# Editing a minibinder against a thiamine-binding protein domain-containing protein

The target was a thiamine-binding protein domain-containing protein.

Target sequence, possibly a single domain: MNISAELSFYPFTDDFKPPVRDVIKHLEQQPGVDVRPNRISTQVFGSFDDVTAAIDATMRWSFERYDSCVFVTKIMNGDRSPKD

Starting binder sequence: GIVRIEMGLTPEALRRLARENPEFADLALRYAAKAEPEGVLVTAQFDAEKTSPERVVAALERVVERERRQYGKSEEEAELLVALFKALLARALQ

In silico complex, binder last:
Amino acid sequence: MNISAELSFYPFTDDFKPPVRDVIKHLEQQPGVDVRPNRISTQVFGSFDDVTAAIDATMRWSFERYDSCVFVTKIMNGDRSPKD
Amino acid sequence: GIVRIEMGLTPEALRRLARENPEFADLALRYAAKAEPEGVLVTAQFDAEKTSPERVVAALERVVERERRQYGKSEEEAELLVALFKALLARALQ
């Protein structure tokens, strides 16, 4: 079963760009997912197991490193990746 | 510790929420009338010792505004989603 996720990460710090870049980089290193970052969110596509594991691993990694932050995730059934 | 708020946004899930939670019932049923029939899940995760509830709400509001711009959701849908999330957040932090 393939799913699509839209991940939004909010590190509550003035210098927010390095944490956002690092979270995206870590997510891109997770197995089995197609990660497509844009200016306002990061899209993740793959099997249910691969996407959920990738997001979970990235959140755990982030909570160990950043003080005040929030992840908001929208998960949708099906592969909604751009077909280009 | 880490707090996780989950909202299933199918009509069936919202009707179940209304039956199980009288304090949310009106909000949940109003959203159910507008919800997509396919499975949509929204979660928020944060460390409650390090992140205030106000910041979590602000992050959700930014996501909801993005949804309005990208997917054409109405202001009413956005308001209901935020109100429901705030109620679930308050309950989780009891």

All structures and binding effects described here were computed with a model, not measured.

## Round 1: Gln70 to Asp

The first edit changed binder Gln70 to Asp in helix 3. The glutamine had only grazed target Glu6 and Ile40.

Computed binding was essentially unchanged, so the starting design remained the baseline, the best design so far against which each variant was judged. Asp70 still brushed target Ile40. Binder Thr51 lost its packing against target Phe12, and binder Arg66 its hydrogen bond to the target Ile40 backbone, which suggested that neither contact was essential.

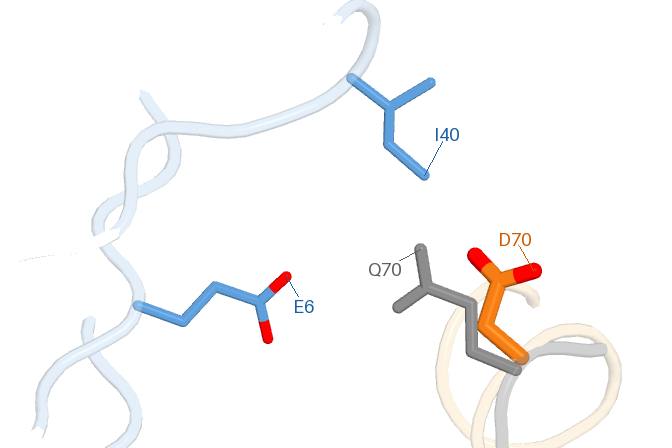
Binder Gln70 to Asp, with the old side chain in gray, the new one in orange, and target Glu6 and Ile40 in blue. Only one of the repeated predictions is pictured each time, with dashes for its possible hydrogen bonds; only those that persist from model to model count as bonds in the text.

## Round 2: Phe46 to Met and Lys50 to Trp

Two binder edits came together, Phe46 to Met in strand 2 and Lys50 to Trp in the following loop. Phe46 had rested against target Val70, while Lys50 lay against target Asp67 and hydrogen-bonded through its backbone to target Ser68.

The variant ranked far lower and was dropped. It could not be placed reliably on the target, leaving no new contacts to interpret. Losing the aromatic ring may have unsettled the strand, or tryptophan may have crowded the loop.

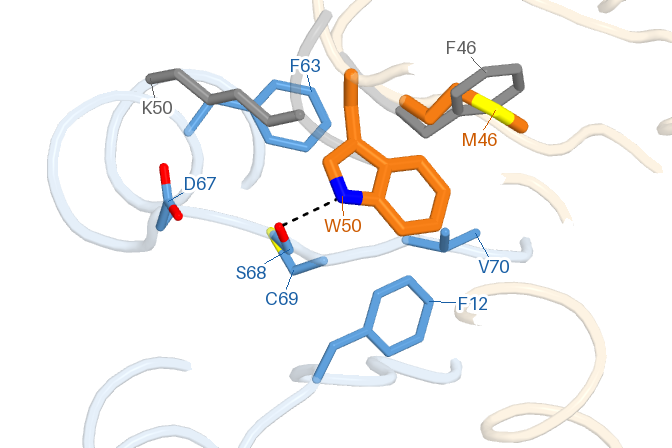
Binder Phe46 to Met and Lys50 to Trp, with target residues including Asp67, Ser68 and Val70.

## Round 3: Arg66 to His

In helix 3, the edit was binder Arg66 to His. The arginine had lain along target Ile40, donating hydrogen bonds to that residue's backbone and to target Ser8.

The edit was predicted to be harmless but brought no gain, and the baseline stood. His66 kept the packing against Ile40 without either hydrogen bond, and binder Thr51 lost contact with target Phe12. The arginine's polar bonds apparently added little, perhaps because water could satisfy the same groups.

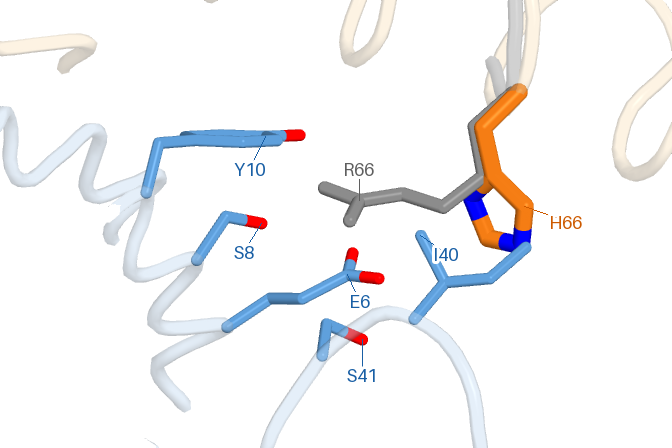
Binder Arg66 to His, with target Glu6, Ser8, Tyr10, Ile40 and Ser41.

## Round 4: Ala44 to Gly and Phe46 to Gln

This round paired Ala44 to Gly with Phe46 to Gln, both in binder strand 2. Ala44 had made glancing contact with target Phe71 and Val72, and Phe46 had leaned on target Val70.

Computed binding went down sharply, and the pair was discarded. No dependable bound structure emerged. Glycine tends to destabilize strands, and glutamine is a polar substitute for a hydrophobic ring, so either could have weakened the strand that paired with the target.

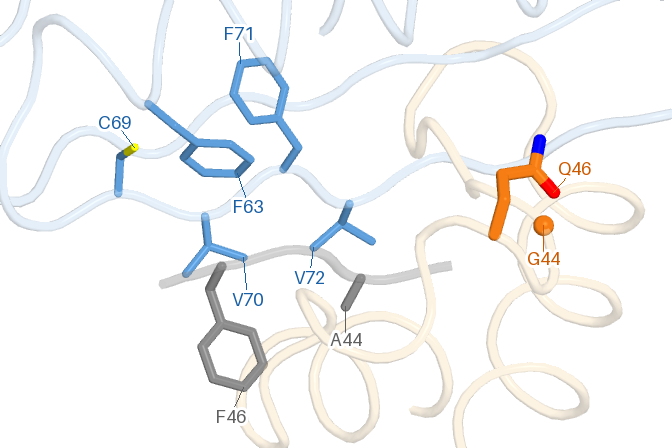
Binder Ala44 to Gly and Phe46 to Gln, overlaid on the earlier design's pose, with target residues including Val70, Phe71 and Val72.

## Round 5: Glu38 to Lys and Gln45 to Lys

The binder received Glu38 to Lys in a loop and Gln45 to Lys in strand 2. Glu38 had formed a salt bridge with target Arg80. Gln45 had touched target Met59 and shared a backbone hydrogen bond with target Phe71.

This variant was inferior by the score and was not kept. Its position on the target was uncertain. Plausible causes were repulsion between binder Lys38 and target Arg80, or the cost of placing a charge beside the nonpolar target Met59.

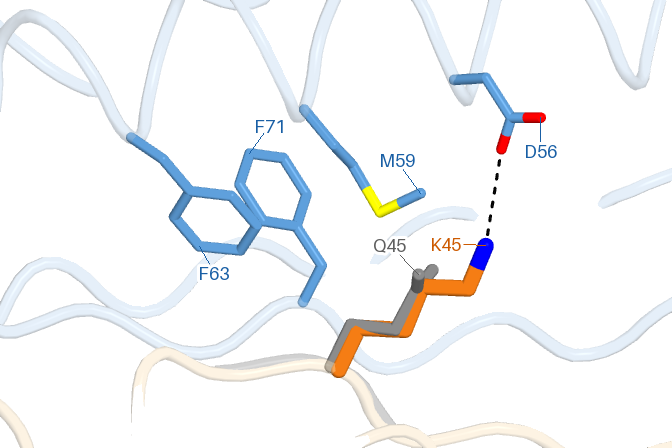
Binder Gln45 to Lys, with target Asp56, Met59, Phe63 and Phe71.

## Round 6: Leu41 to Thr and Thr43 to Met

Binder strand 2 took two edits, Leu41 to Thr and Thr43 to Met. The old residues had made backbone hydrogen bonds with target Ile75 and Thr73, respectively, and the leucine side chain also touched Ile75.

The variant ranked about level with the baseline, which was retained. Both backbone bonds survived. Thr41 no longer packed against target Ile75, but Met43 reached both that residue and target Thr73, possibly in compensation. The salt bridge from binder Glu38 to target Arg80 disappeared, as did the contact between binder Thr51 and target Phe12.

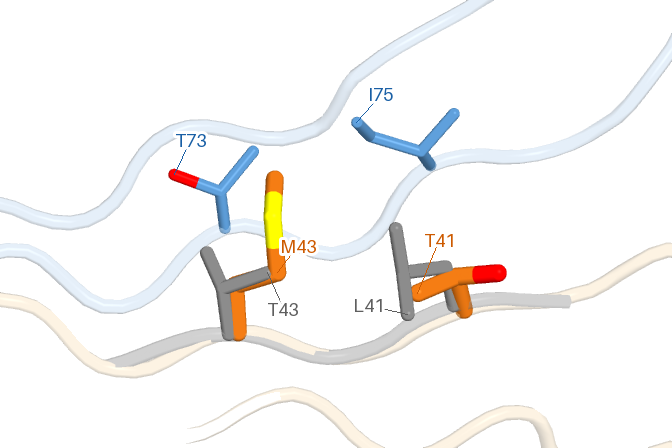
Binder Leu41 to Thr and Thr43 to Met, with target Thr73 and Ile75.

## Round 7: Gln45 to Ala and Val63 to Asn

Binder Gln45 to Ala in strand 2 was combined with Val63 to Asn in helix 3. Gln45 had contacted target Met59 and the backbone of target Phe71, while Val63 sat against target Tyr10 and Val72.

Computed binding went up, and both edits entered the baseline. Ala45 preserved the glutamine's contacts. Asn63 preserved the valine's packing and added hydrogen bonds to target Ser8 and Tyr10. Among other shifts, binder Arg4 gained a salt bridge with target Asp56 while approaching the like-charged target Arg60, and binder Lys50 exchanged its bond to target Ser68 for one to the target Phe63 backbone.

An amide probably suited the two target hydroxyl groups, and alanine may have fitted more easily beside the methionine. Neither edit was tested alone, so the gain belonged to the pair.

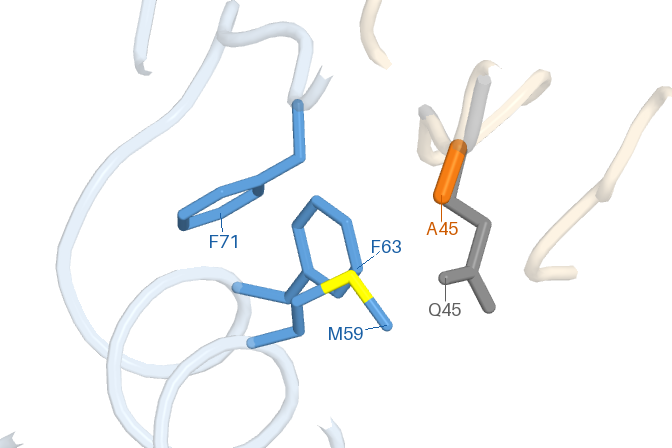
Binder Gln45 to Ala, with target Met59, Phe63 and Phe71.

## Round 8: Phe46 to Leu and Glu67 to Ala

The binder edits were Phe46 to Leu in strand 2 and Glu67 to Ala in helix 3. In this baseline, Phe46 only skimmed target Phe63, Cys69 and Val70. Glu67 lay against target Lys74 in a salt bridge, near the like-charged target Glu6.

Together they were predicted to be very harmful and were set aside. The modelled complex was too uncertain to yield contacts. Removing the salt bridge may have mattered. However, methionine, glutamine and leucine at position 46 had now all accompanied large losses, suggesting that the phenyl ring supported the binder's own shape.

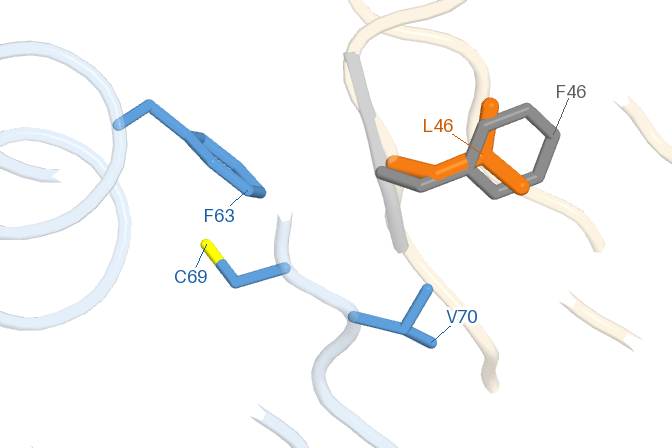
Binder Phe46 to Leu, with target Phe63, Cys69 and Val70.

## Round 9: Val56 to Glu and Arg62 to Trp

Both Val56 to Glu and Arg62 to Trp fell in binder helix 3. Val56 had lightly touched target Val70, and Arg62 had rested on target Tyr10.

The result was far inferior by the score, leaving the baseline in place. No trustworthy binding arrangement was found. Glutamate may have put a charge into nonpolar surroundings, or the rigid indole may have fitted poorly beside the tyrosine.

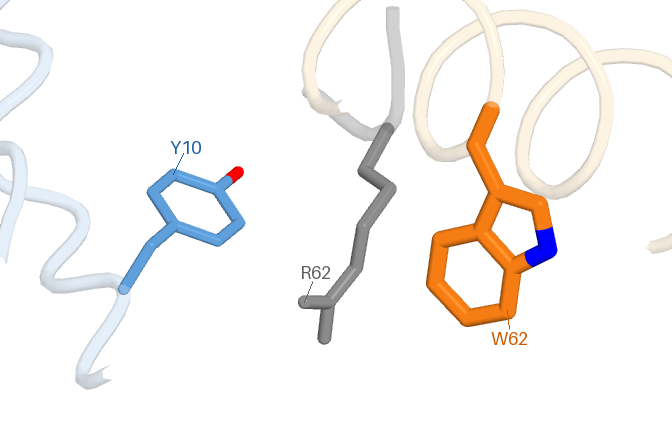
Binder Arg62 to Trp, superimposed on the earlier design's pose, with target Tyr10.

## Round 10: Arg55 to Val

A single edit changed binder Arg55 to Val in helix 3. The arginine had packed against target Phe12 and Ser68 and hydrogen-bonded to the serine.

Computed binding held roughly steady, and the edit was not carried forward. Val55 kept only the Phe12 contact. Meanwhile, binder Arg62 also reached target Phe12, and binder Arg66 gained a salt bridge with target Glu6. These additions may have offset the lost hydrogen bond.

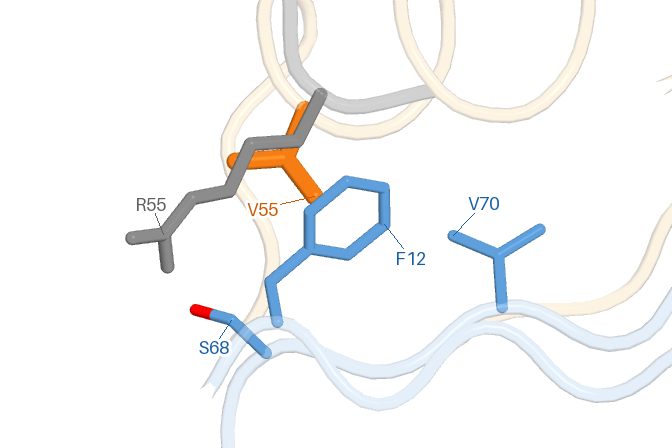
Binder Arg55 to Val, with target Phe12, Ser68 and Val70.

## Round 11: Gln70 to Ile

This round changed binder Gln70 to Ile. In the current baseline, this helix 3 glutamine lay against target Ile40.

The variant ranked neither clearly higher nor lower, so glutamine stayed. Ile70 made the same contact, and binder Arg66 again formed a salt bridge with target Glu6. Since both an acidic and a hydrophobic replacement had made little difference, binder position 70 seemed peripheral.

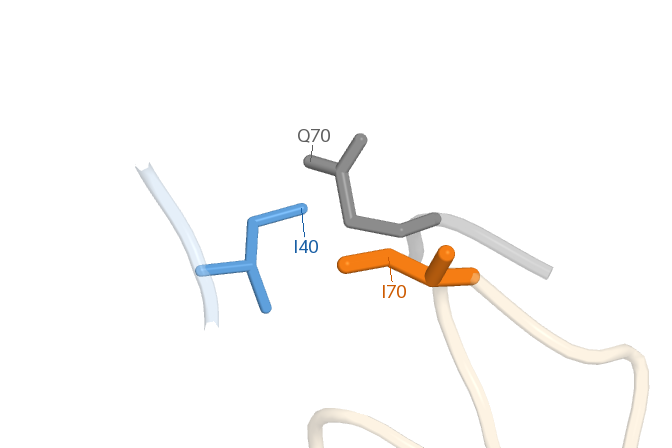
Binder Gln70 to Ile, with target Ile40.

## Round 12: Leu41 to Trp

In strand 2, the edit was binder Leu41 to Trp. The leucine's contact at this stage was a hydrogen bond between its backbone and that of target Ile75.

The larger residue was predicted to be harmless, without displacing the baseline. Trp41 kept the bond and added no packing. Strand pairing uses main-chain atoms, which probably explained why leucine, threonine and tryptophan were all accommodated here.

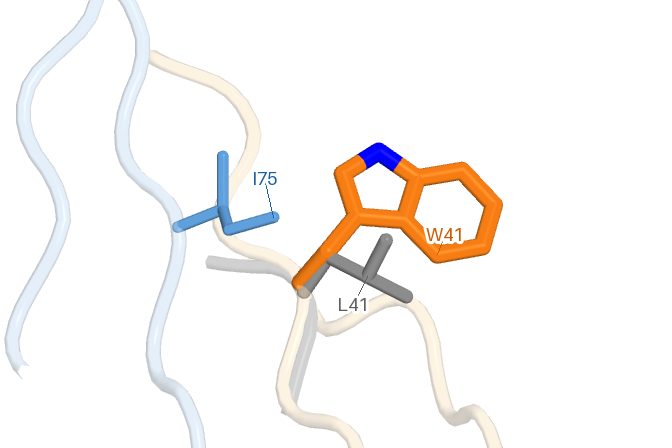
Binder Leu41 to Trp, with target Ile75.

## Round 13: Arg55 to Gln

Binder Arg55 to Gln replaced the helix 3 arginine that contacted target Phe12 and hydrogen-bonded to target Ser68.

The edit was predicted to be helpful and joined the baseline. Gln55 retained both the Phe12 packing and the Ser68 hydrogen bond, and binder Thr51 gained its own bond to that serine. Unlike valine, glutamine could still bond to the hydroxyl. Being shorter than arginine and uncharged, it may also have let the neighboring binder loop settle more favorably.

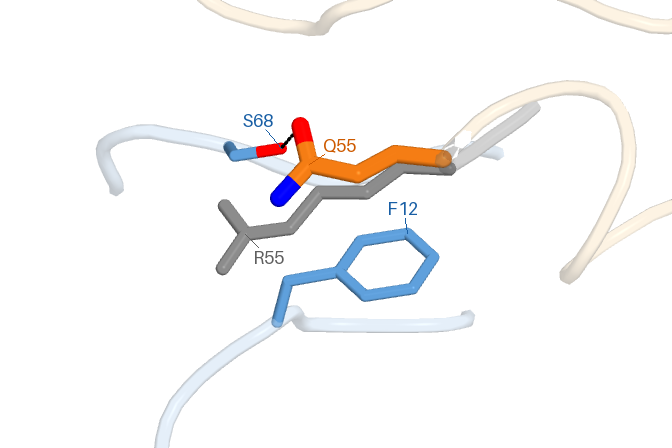
Binder Arg55 to Gln, with target Phe12 and Ser68.

## Round 14: Ala44 to Val

The next edit was binder Ala44 to Val in strand 2, where the alanine had scarcely reached target Phe71 and Val72.

This variant ranked higher and became the baseline. Val44 packed against target Val72. Elsewhere, binder Glu38 formed a salt bridge with target Arg80, binder Lys50 bonded to the target Tyr66 backbone, and binder Asn63 bonded to target Lys74. Valine is β-branched and favors strands, so it may have steadied the pairing with the target as well as adding nonpolar surface.

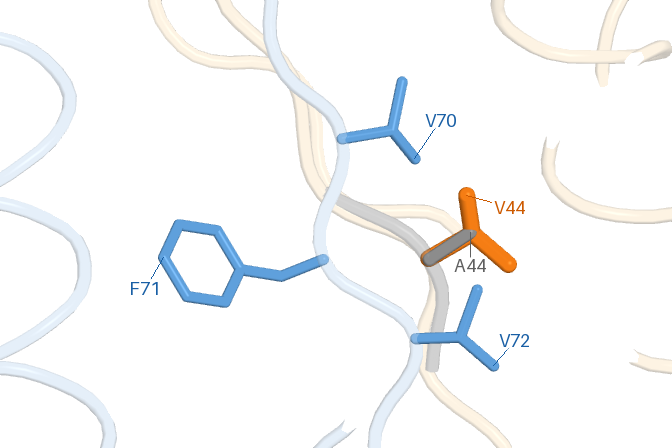
Binder Ala44 to Val, with target Val70, Phe71 and Val72.

## Round 15: Glu67 to Asp

Binder Glu67 to Asp shortened a helix 3 side chain by one methylene group. The glutamate had packed against target Lys74 and paired with its charge, close to target Glu6.

The two designs were comparable by the score, and the baseline kept glutamate. Asp67 lost the packing but maintained the salt bridge, still near target Glu6, which suggested that charge mattered more than length. Binder Val44 also lost its packing against target Val72, so that contact alone was unlikely to explain the previous round's gain.

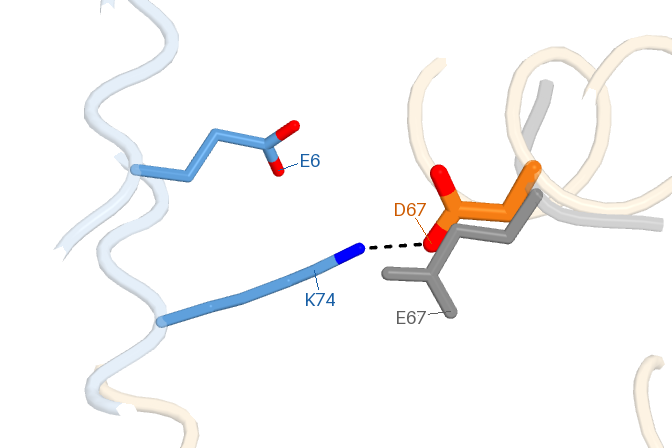
Binder Glu67 to Asp, with target Glu6 and Lys74.

## Round 16: Ile2 to Arg and Arg62 to Lys

Binder Ile2 to Arg in strand 1 accompanied Arg62 to Lys in helix 3. Each old residue had rested on a target aromatic residue, Ile2 on Phe63 and Arg62 on Tyr10.

Computed binding hardly moved, and neither edit was adopted. Arg2 still lay against target Phe63, although near the positive target Arg60, while Lys62 only grazed target Tyr10. Binder Leu41 regained packing with target Ile75, whereas binder Val40 and Val44 lost theirs with target Met76 and Val72. The arginine's aliphatic stem may have stood in for isoleucine, with the other small changes balancing out.

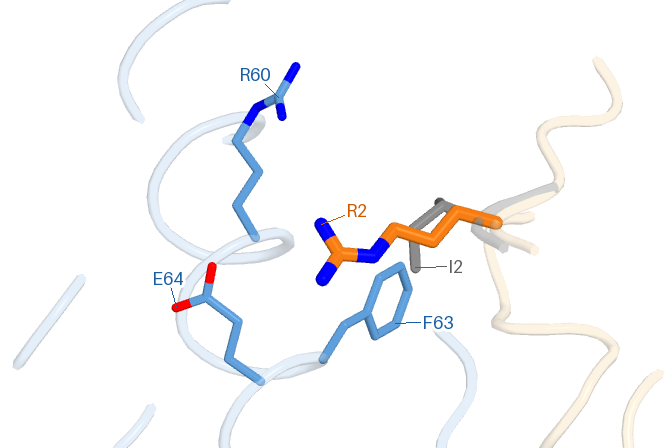
Binder Ile2 to Arg, with target Arg60, Phe63 and Glu64.

## Round 17: Gln55 to Val and Arg62 to Tyr

Binder helix 3 received Gln55 to Val and Arg62 to Tyr. Gln55 had touched target Phe12 and hydrogen-bonded to target Ser68, and Arg62 had lain against target Tyr10.

The pair ranked lower and was rejected. Both positions kept their packing, but Val55 could not bond to the serine. Binder Lys50, Thr51 and Arg66 lost hydrogen bonds to the target backbone, although binder Leu60 gained contact with target Val72. Valine had earlier only matched arginine at position 55, so giving up glutamine's advantage could account for the decline, though Tyr62 may have contributed.

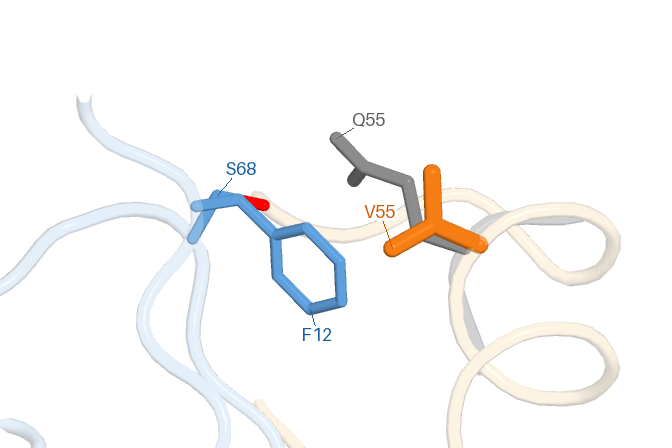
Binder Gln55 to Val, with target Phe12 and Ser68.

## Round 18: Glu38 to Val and Thr51 to Phe

Two binder loop residues changed, Glu38 to Val and Thr51 to Phe. Glu38 had lain against target Arg80 in a salt bridge. Thr51 had hydrogen-bonded to target Ser68 and the backbone of target Cys69.

Computed binding went down steeply, and the baseline was unchanged. The variant had no reliably predicted placement. Phenylalanine lacks a hydroxyl and may have crowded the loop. The Glu38 salt bridge had vanished without evident cost in round 6, making position 51 the likelier cause, although the edits were not separated.

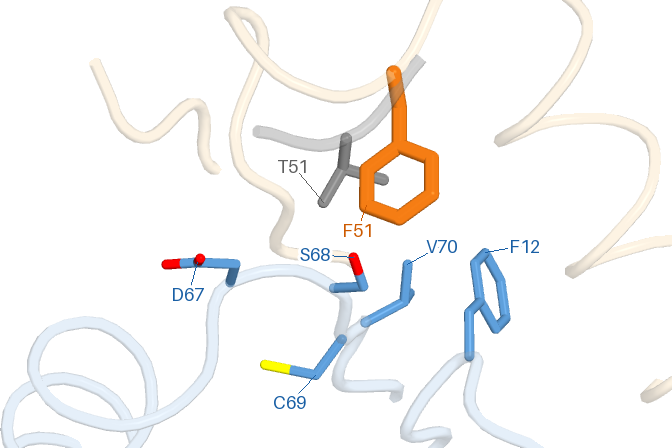
Binder Thr51 to Phe, with target Phe12, Asp67, Ser68, Cys69 and Val70.

## The resulting design

The best design was the baseline set in round 14, which ranked far higher than the start. It carried Ala44 to Val, Gln45 to Ala, Arg55 to Gln and Val63 to Asn, and its interface was predicted with confidence.

Final binder sequence: GIVRIEMGLTPEALRRLARENPEFADLALRYAAKAEPEGVLVTVAFDAEKTSPEQVVAALERNVERERRQYGKSEEEAELLVALFKALLARALQ

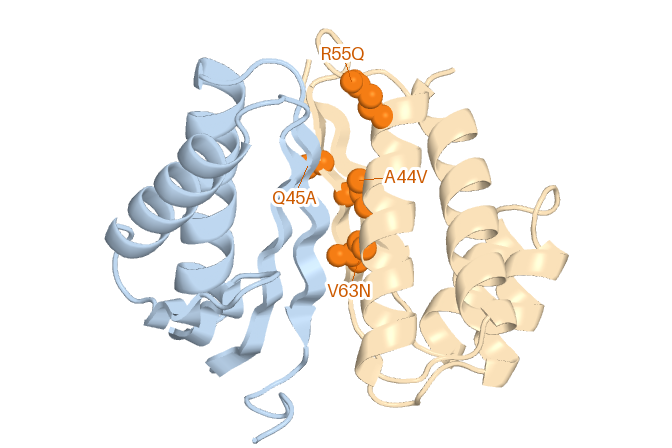
The whole final complex, with the target in pale blue, the binder in pale orange, and side chains that differ from the start as orange spheres.

## What this target wants from a binder

The predictions favored a binder strand whose positions 41, 43 and 45 paired through the backbone with target Ile75, Thr73 and Phe71. Side chains could vary at 41 and, in one paired test, at 43. Valine was preferred over alanine at 44, and the best design placed a small alanine at 45 against target Met59 and Phe63. Phenylalanine appeared worth keeping at 46, although it was never edited alone.

Along the binder's helix 3, the favored design used neutral amides that combined packing with hydrogen bonding: Gln55 beside target Phe12 and Ser68, and Asn63 among target Ser8, Tyr10, Val72 and Lys74. Either acidic residue served at binder position 67, opposite target Lys74, and the small hydroxyl-bearing binder Thr51 linked the preceding loop to target Ser68 and Cys69. Binder positions 2, 66 and 70 tolerated the replacements tried.

The changes to avoid were all inferred from paired edits. On the binder, the predictions disfavored combinations that removed Phe46, put glycine at 44, introduced charge at 45 or 56, placed bulky aromatics at 51 or 62, or removed the acid at 38 or 67.